# Side-chain replacements in a nanobody directed at a nucleotidyl transferase domain protein

The target is a polymerase nucleotidyl transferase domain-containing protein from Candidatus Acetothermia bacterium, and the sequence shown may represent one domain of it.

Target sequence: MKLLPEEKDWLDSFIGGIRRSFPGALERVMVFGSKARDDANHDSDLDVLVVLRGNEELKSRIRLLGYDLALGKDVVPSIVVYTVQEIEQRREHRSAFVEAVEREGVVVS

The binder is a 125-residue nanobody (VHH). Numbering is sequential along each chain and follows no antibody scheme.

Starting sequence: QVQLVESGGGSVQAGGSLRLSCAASGRTISTYAMAWFRQAPGKERENVAVIRSNGGVTYYAESVKGRFTISRDNAKNTVYLQMNSLKPEDTAVYYCAANIFNLRGLTSEANYSYWGQGTQVTVSS

The predicted pose of the binder on its target:
Amino acid sequence: MKLLPEEKDWLDSFIGGIRRSFPGALERVMVFGSKARDDANHDSDLDVLVVLRGNEELKSRIRLLGYDLALGKDVVPSIVVYTVQEIEQRREHRSAFVEAVEREGVVVS
Amino acid sequence: QVQLVESGGGSVQAGGSLRLSCAASGRTISTYAMAWFRQAPGKERENVAVIRSNGGVTYYAESVKGRFTISRDNAKNTVYLQMNSLKPEDTAVYYCAANIFNLRGLTSEANYSYWGQGTQVTVSS
């Protein structure tokens, strides 16, 4: 997986921002979709999955943080936020999304 | 939070067997892929075996194939490593590790979020 320089910078800022603003909340961050598959073009979204240990109330604040950091930059993040419990439930129901992340996703935090 | 505690290590003569256990607490491991790693003196930590959340084994190191077996009992929240036909080169500290995702073939320790403190295995000639 190769990210454009502004995508890498955004991703580092986003992960750092989550850790600073919500210490202890972050379980894992994954890149998925076309960037993870190496079939993206320049205009492709950067698809990011954030997994939280259990603080479901933080989802909107985390998405807002990520979109706010992208303003005026050459990066188009698409941010999905789930808890560990939601990953478990979706796996039990054989979610195509979870299966794709497990097949093609790249750990970035 | 997941806490992992390894047990079952000890000293054994070459050719012998040991069974390591990794007891998890804080959260059920049924959602987690689990792995055993080992670190011999003066060497980097290496992945020994990986098992998916549903019990499917996805990896064994070449040096342990046919001799070691990883398994899990989600009801007991425990992962095992059965080690048979032990050799002196198997001497190491063995670590249990967990990751929320069932990643294919990845052996890097950076992919695992939770780690035990390790249990010593010593195999003498």

The site on the target combines strand residues, including E27, R28, M30, L49 and V51, with helical residues, including V84, I87, E88, R91, V101 and E102. The starting nanobody meets it mainly through CDR1 and CDR3. All structures and binding effects described here are computed predictions, and none has been measured.

Each candidate is made from, and compared with, the parent sequence, meaning the best design up to that point.

## N99→P

Binder N99, in CDR3, forms a hydrogen bond with target R28. Its replacement by proline is predicted to strengthen binding greatly, and P99 enters the parent sequence.

Proline makes no persistent target contact, but CDR1 engages differently. Binder R27 trades a hydrogen bond to the backbone of target R53 for a salt bridge with target E88, while binder T31 and Y32 gain contacts with target R91. Proline restricts backbone rotation, so the benefit may come from shaping the loop.

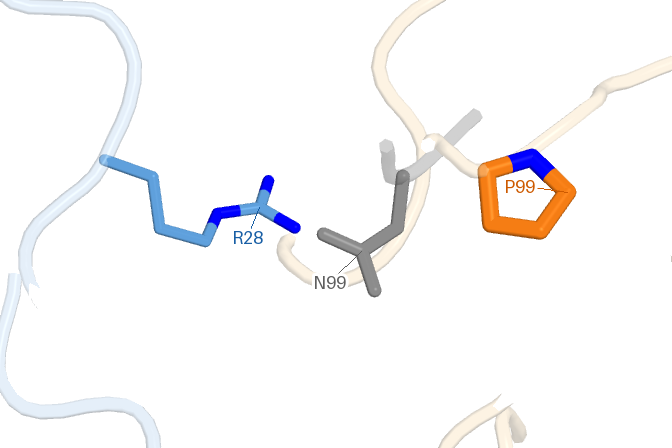
N99→P beside target R28, with the old side chain in gray, the new one in orange and the target in blue. Each close-up shows one of several predicted models, with close polar atoms joined by dashes; some don't hold up in repeat predictions, and the text doesn't count them.

## N102→K

The backbone of CDR3 residue N102 hydrogen-bonds to target E102. With lysine here, predicted affinity decreases sharply, and the parent sequence stands.

No reliable bound arrangement emerges. Although lysine could in principle pair with glutamate, its longer side chain may be hard to accommodate.

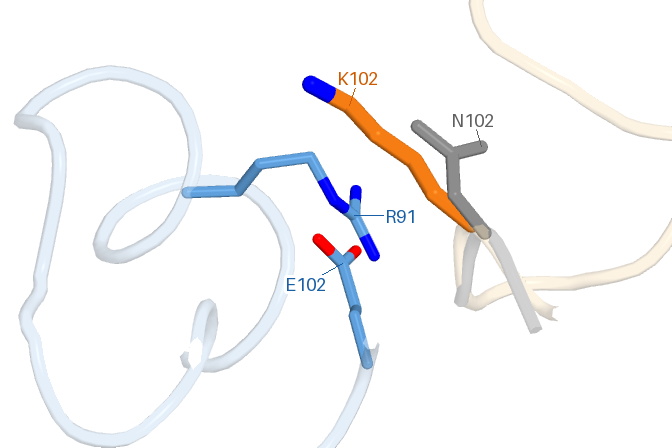
N102→K with target R91 and E102.

## F101→H

Binder F101, in CDR3, nestles among target M30, L49, V51, I87, V98, V101 and E102. Histidine is predicted to weaken binding severely and is not adopted.

The nanobody can no longer be placed with confidence. A smaller, more polar ring is probably a poor match for this largely hydrophobic pocket.

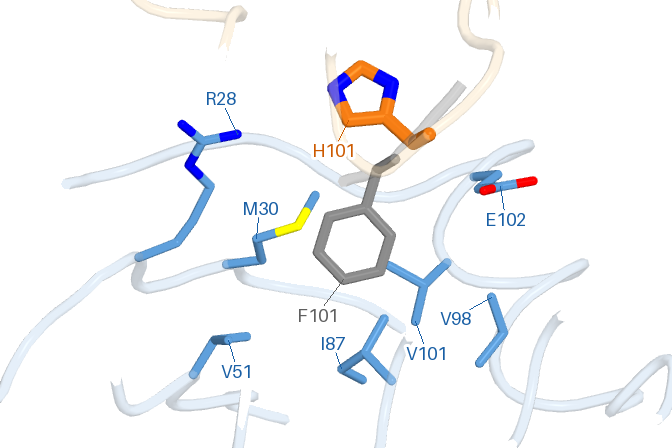
F101→H laid onto the parent's pose, among target R28, M30, V51, I87, V98, V101 and E102.

## N102→Y

Tyrosine replaces binder N102, whose backbone bonds to target E102. Predicted binding is greatly reduced, so asparagine stays.

Y102 loses the hydrogen bond and only grazes E102. Gains elsewhere, including a salt bridge from binder R27 to target E92, do not compensate. The bulky ring may shift this stretch of CDR3.

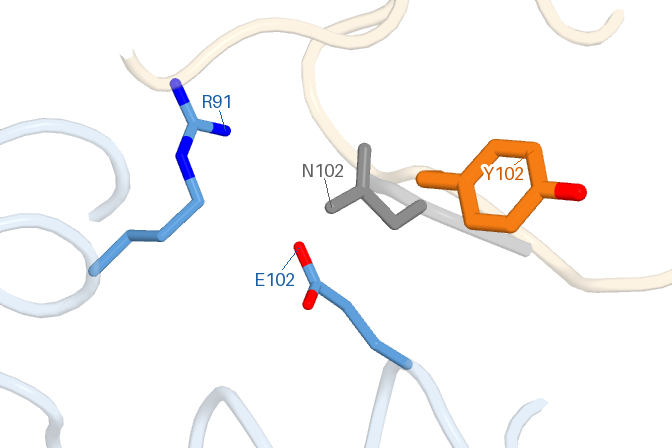
N102→Y beside target R91 and E102.

## F101→Y

This replacement adds a hydroxyl to binder F101, the ring surrounded by target M30, L49, V51 and their neighbors. Predicted affinity decreases steeply, and phenylalanine is retained.

The modelled complex is too uncertain to assign contacts. As with histidine, the likely cost is burying a polar group among nonpolar side chains, perhaps compounded here by crowding.

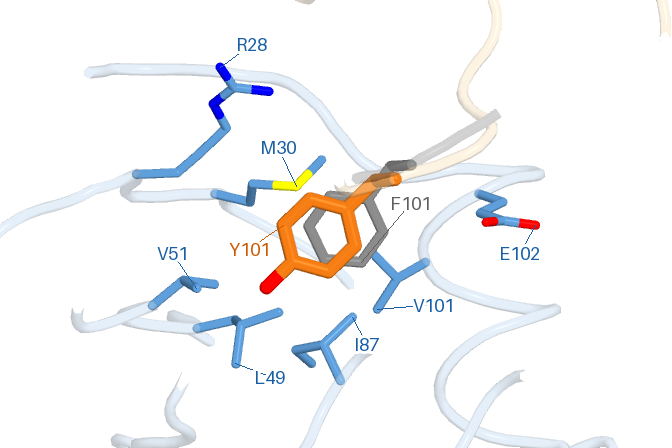
F101→Y superimposed on the parent's pose, with target R28, M30, L49, V51, I87, V101 and E102.

## A110→S

In CDR3, A110 makes a backbone hydrogen bond to target R28. With serine, predicted binding is essentially unchanged, and the replacement is not carried forward.

S110 keeps the same bond, and the backbone of binder N111 also reaches R28. A main-chain contact plausibly works with either small side chain.

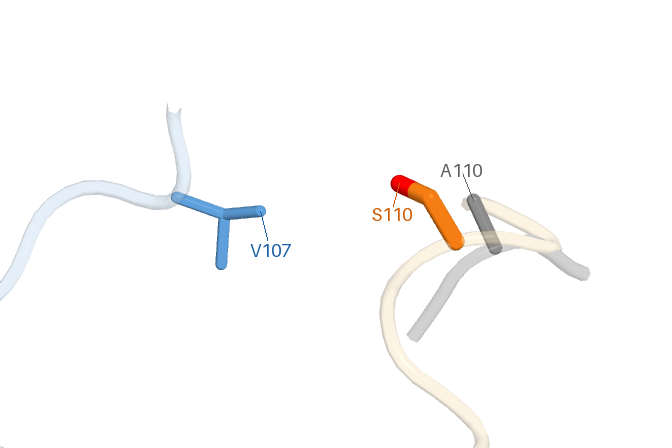
A110→S shown with target V107.

## S113→N

Binder S113, near the end of CDR3, hydrogen-bonds to target E27. Asparagine leaves predicted affinity about the same, and the parent sequence keeps serine.

N113 also bonds to E27. Some contacts shift elsewhere, but one neutral hydrogen-bond donor appears to substitute for another.

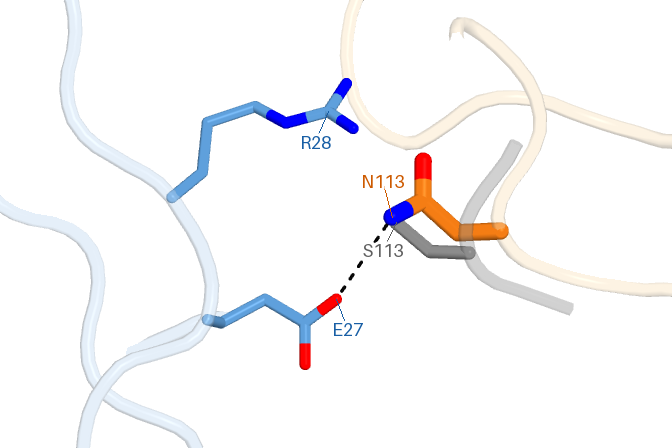
S113→N with target E27 and R28.

## F101→Y, L103→F and Y112→K

Three CDR3 residues change together: F101 occupies the hydrophobic pocket, L103 rests against target M30 and E102, and Y112 lightly brushes target R28. The combination is predicted to weaken binding greatly, and none of it is kept.

No dependable binding geometry is obtained. F101→Y is strongly unfavorable alone and could account for the result, so the effects of the other replacements remain unknown.

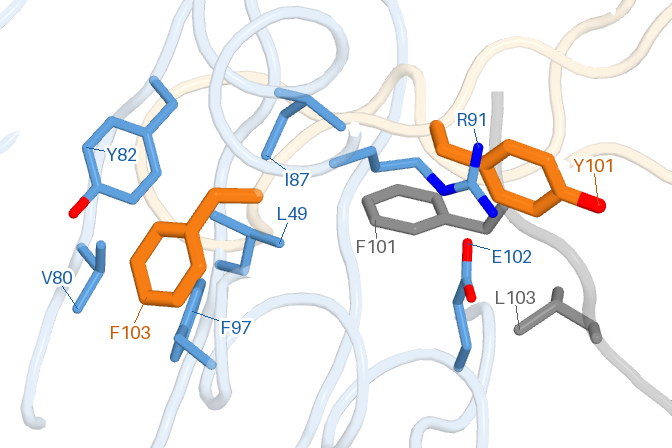
F101→Y and L103→F laid onto the parent's pose, with target L49, V80, Y82, I87, R91, F97 and E102.

## S113→G

Glycine removes the hydroxyl-bearing side chain of binder S113, which bonds to target E27. Predicted binding is reduced, and the candidate is set aside.

G113 has only marginal contact with target E27 and R28, and binder T31 loses its hydrogen bonding to target R91. Since asparagine is tolerated, the missing donor is a likely cause, although added backbone flexibility may contribute.

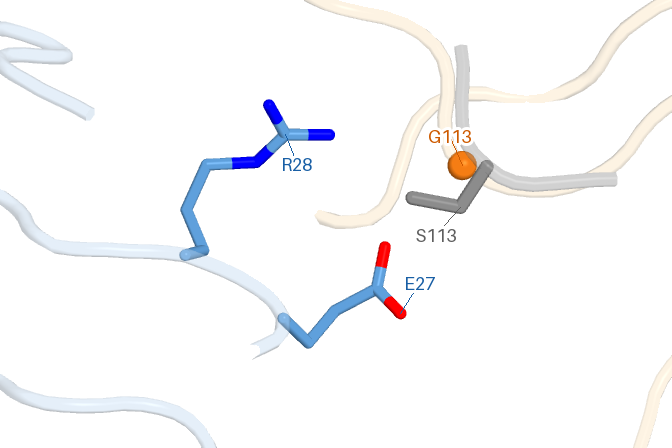
S113→G beside target E27 and R28.

## N102→F

Phenylalanine takes the place of binder N102, which is linked through its backbone to target E102. Predicted affinity decreases, leaving the parent sequence as it is.

F102 preserves the backbone bond and lies against target R91, while binder T31 and Y32 lose contacts with that arginine. The ring may compete with CDR1 for R91. Together, lysine, tyrosine and phenylalanine suggest that larger side chains fit poorly here, even when the backbone bond survives.

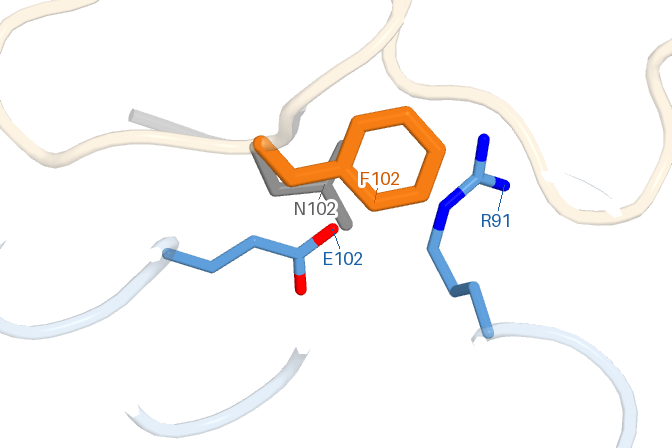
N102→F with target R91 and E102.

## R27→Y

Binder R27, in CDR1, forms a salt bridge with target E88. Tyrosine has no appreciable effect on predicted binding and is not taken up.

Y27 makes no lasting contact with the target. The lost salt bridge may be worth little, as is common for ion pairs exposed to water.

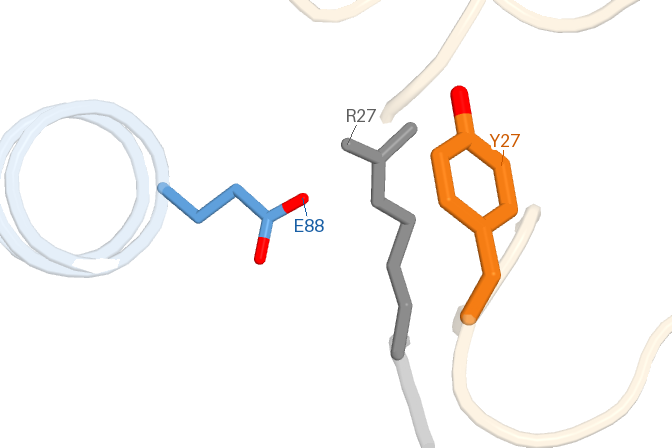
Binder R27→Y with target E88.

## R27→H

The same binder arginine, paired with target E88, becomes histidine. Predicted binding is again about unchanged, and arginine remains.

H27 does not engage the target consistently, while binder Y32 gains a hydrogen bond to E88. That bond may offer some compensation, but the tyrosine candidate fares similarly without it, suggesting that the salt bridge is dispensable.

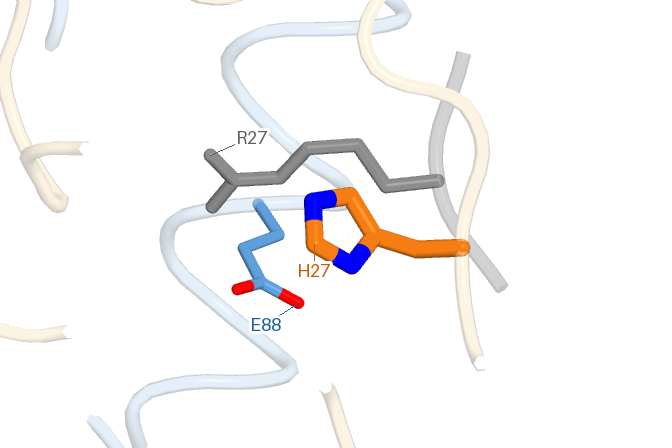
Binder R27→H with target E88.

## L103→D

Binder L103, in CDR3, lies against target M30 and E102. Aspartate is predicted to weaken binding drastically, so leucine is kept.

The candidate has no well-defined position on the target. Aspartate removes nonpolar surface beside M30 and would bring a negative charge near E102, either of which could explain the loss.

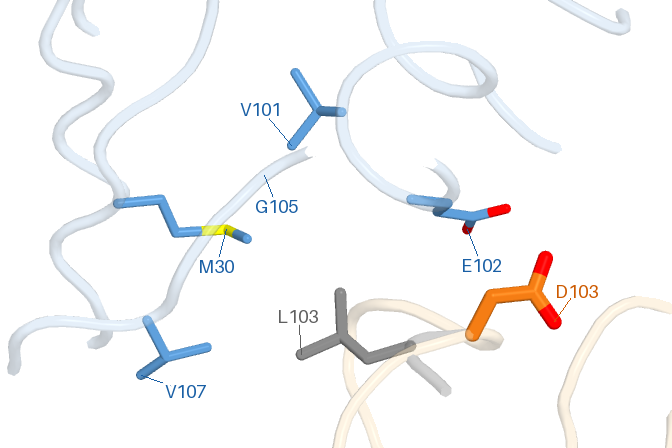
L103→D with target M30, V101, E102, G105 and V107.

## S113→K

Lysine replaces binder S113, the hydrogen-bond partner of target E27. Predicted affinity increases, and K113 joins P99 in the parent sequence.

K113 forms a salt bridge with E27 and lies along both E27 and target V84. Binder Y32 also gains packing and a hydrogen bond with target E88. Lysine probably improves on serine and asparagine by supplying a complementary charge together with a hydrocarbon stem long enough to reach V84.

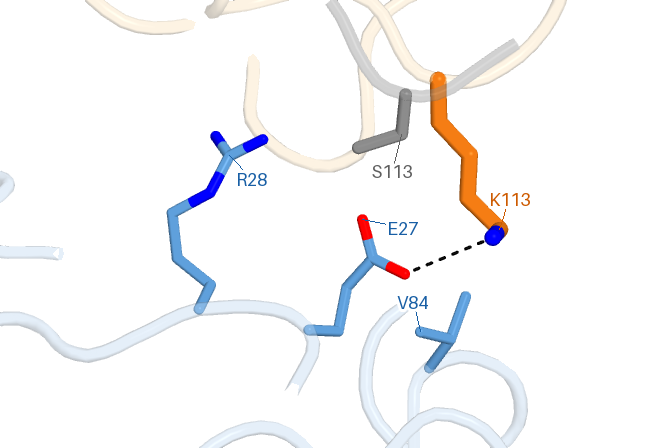
S113→K with target E27, R28 and V84.

## Y114→R

Binder Y114, in CDR3, rests against target E88 and hydrogen-bonds to it. With arginine, predicted binding is reduced, and tyrosine stays.

R114 makes a salt bridge with E88, but the ring's packing is gone. Binder Y32 shifts its hydrogen bond from E88 to target E92, and binder I100 loses contact with target V84. The new charge pair apparently does not repay these disturbances.

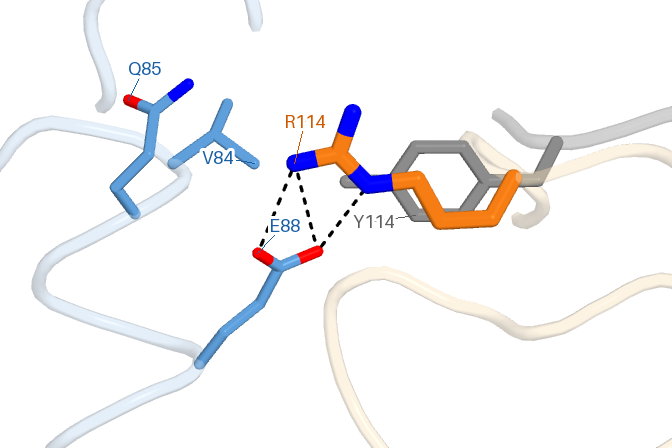
Y114→R with target V84, Q85 and E88.

## I100→L, G105→N and A110→E

In CDR3, I100 contacts target E27, V84 and I87 and bonds through its backbone to target R91. Binder G105 has no stable target contact, and the backbone of binder A110 bonds to target R28. When all three are replaced, predicted binding is improved, and the candidate becomes the parent sequence.

L100 keeps the contacts with V84, I87 and R91, but not E27. N105 remains unengaged, and E110 only skims R28, without a salt bridge. Some CDR1 contacts are also lost. The contacts do not explain the gain, and no single replacement can be credited.

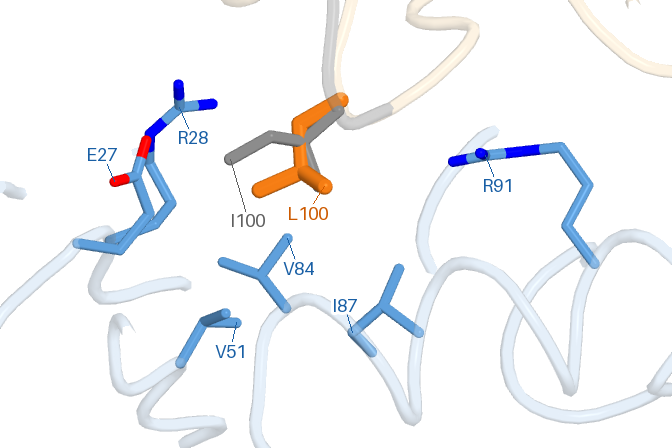
I100→L with target E27, R28, V51, V84, I87 and R91.

## The resulting design

The best design overall carries N99→P, I100→L, G105→N, A110→E and S113→K, all in CDR3. Its predicted binding is greatly improved over the starting nanobody, and its interface is modelled with confidence.

Final sequence: QVQLVESGGGSVQAGGSLRLSCAASGRTISTYAMAWFRQAPGKERENVAVIRSNGGVTYYAESVKGRFTISRDNAKNTVYLQMNSLKPEDTAVYYCAAPLFNLRNLTSEENYKYWGQGTQVTVSS

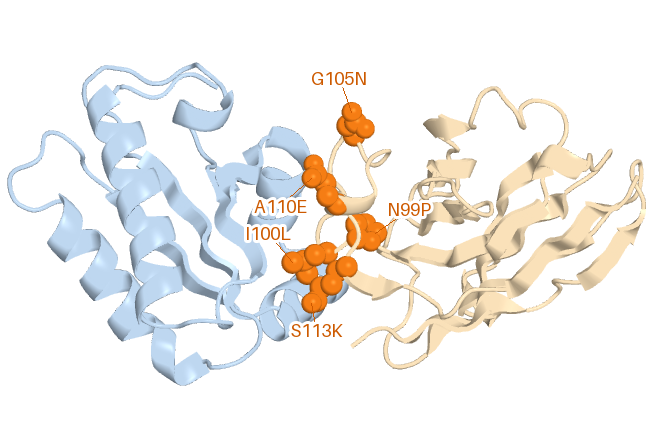
The whole final complex, with the target in pale blue, the binder in pale orange and side chains that differ from the start as orange spheres.

## What the predictions favor against this target

The predictions favor a hydrophobic CDR3 core. Binder F101 fills the pocket lined by target M30, L49, V51, I87 and V101, flanked by an aliphatic residue at position 100 and leucine at 103. Proline is preferred over asparagine at 99, probably for loop shape, and compact asparagine at 102, where the backbone bonds to target E102.

Around this core, the preferred binder residues are lysine at 113, against target E27 and V84, and tyrosine at 114, bonded to target E88. Binder positions 27 and 110 tolerate the alternatives tried.

The changes to avoid are more polar rings at 101, long or aromatic side chains at 102, aspartate at 103, glycine at 113 and arginine at 114. A salt bridge alone is a poor guide to predicted affinity: gaining one accompanies an increase at 113, where packing is added, but a decrease at 114, where packing is lost.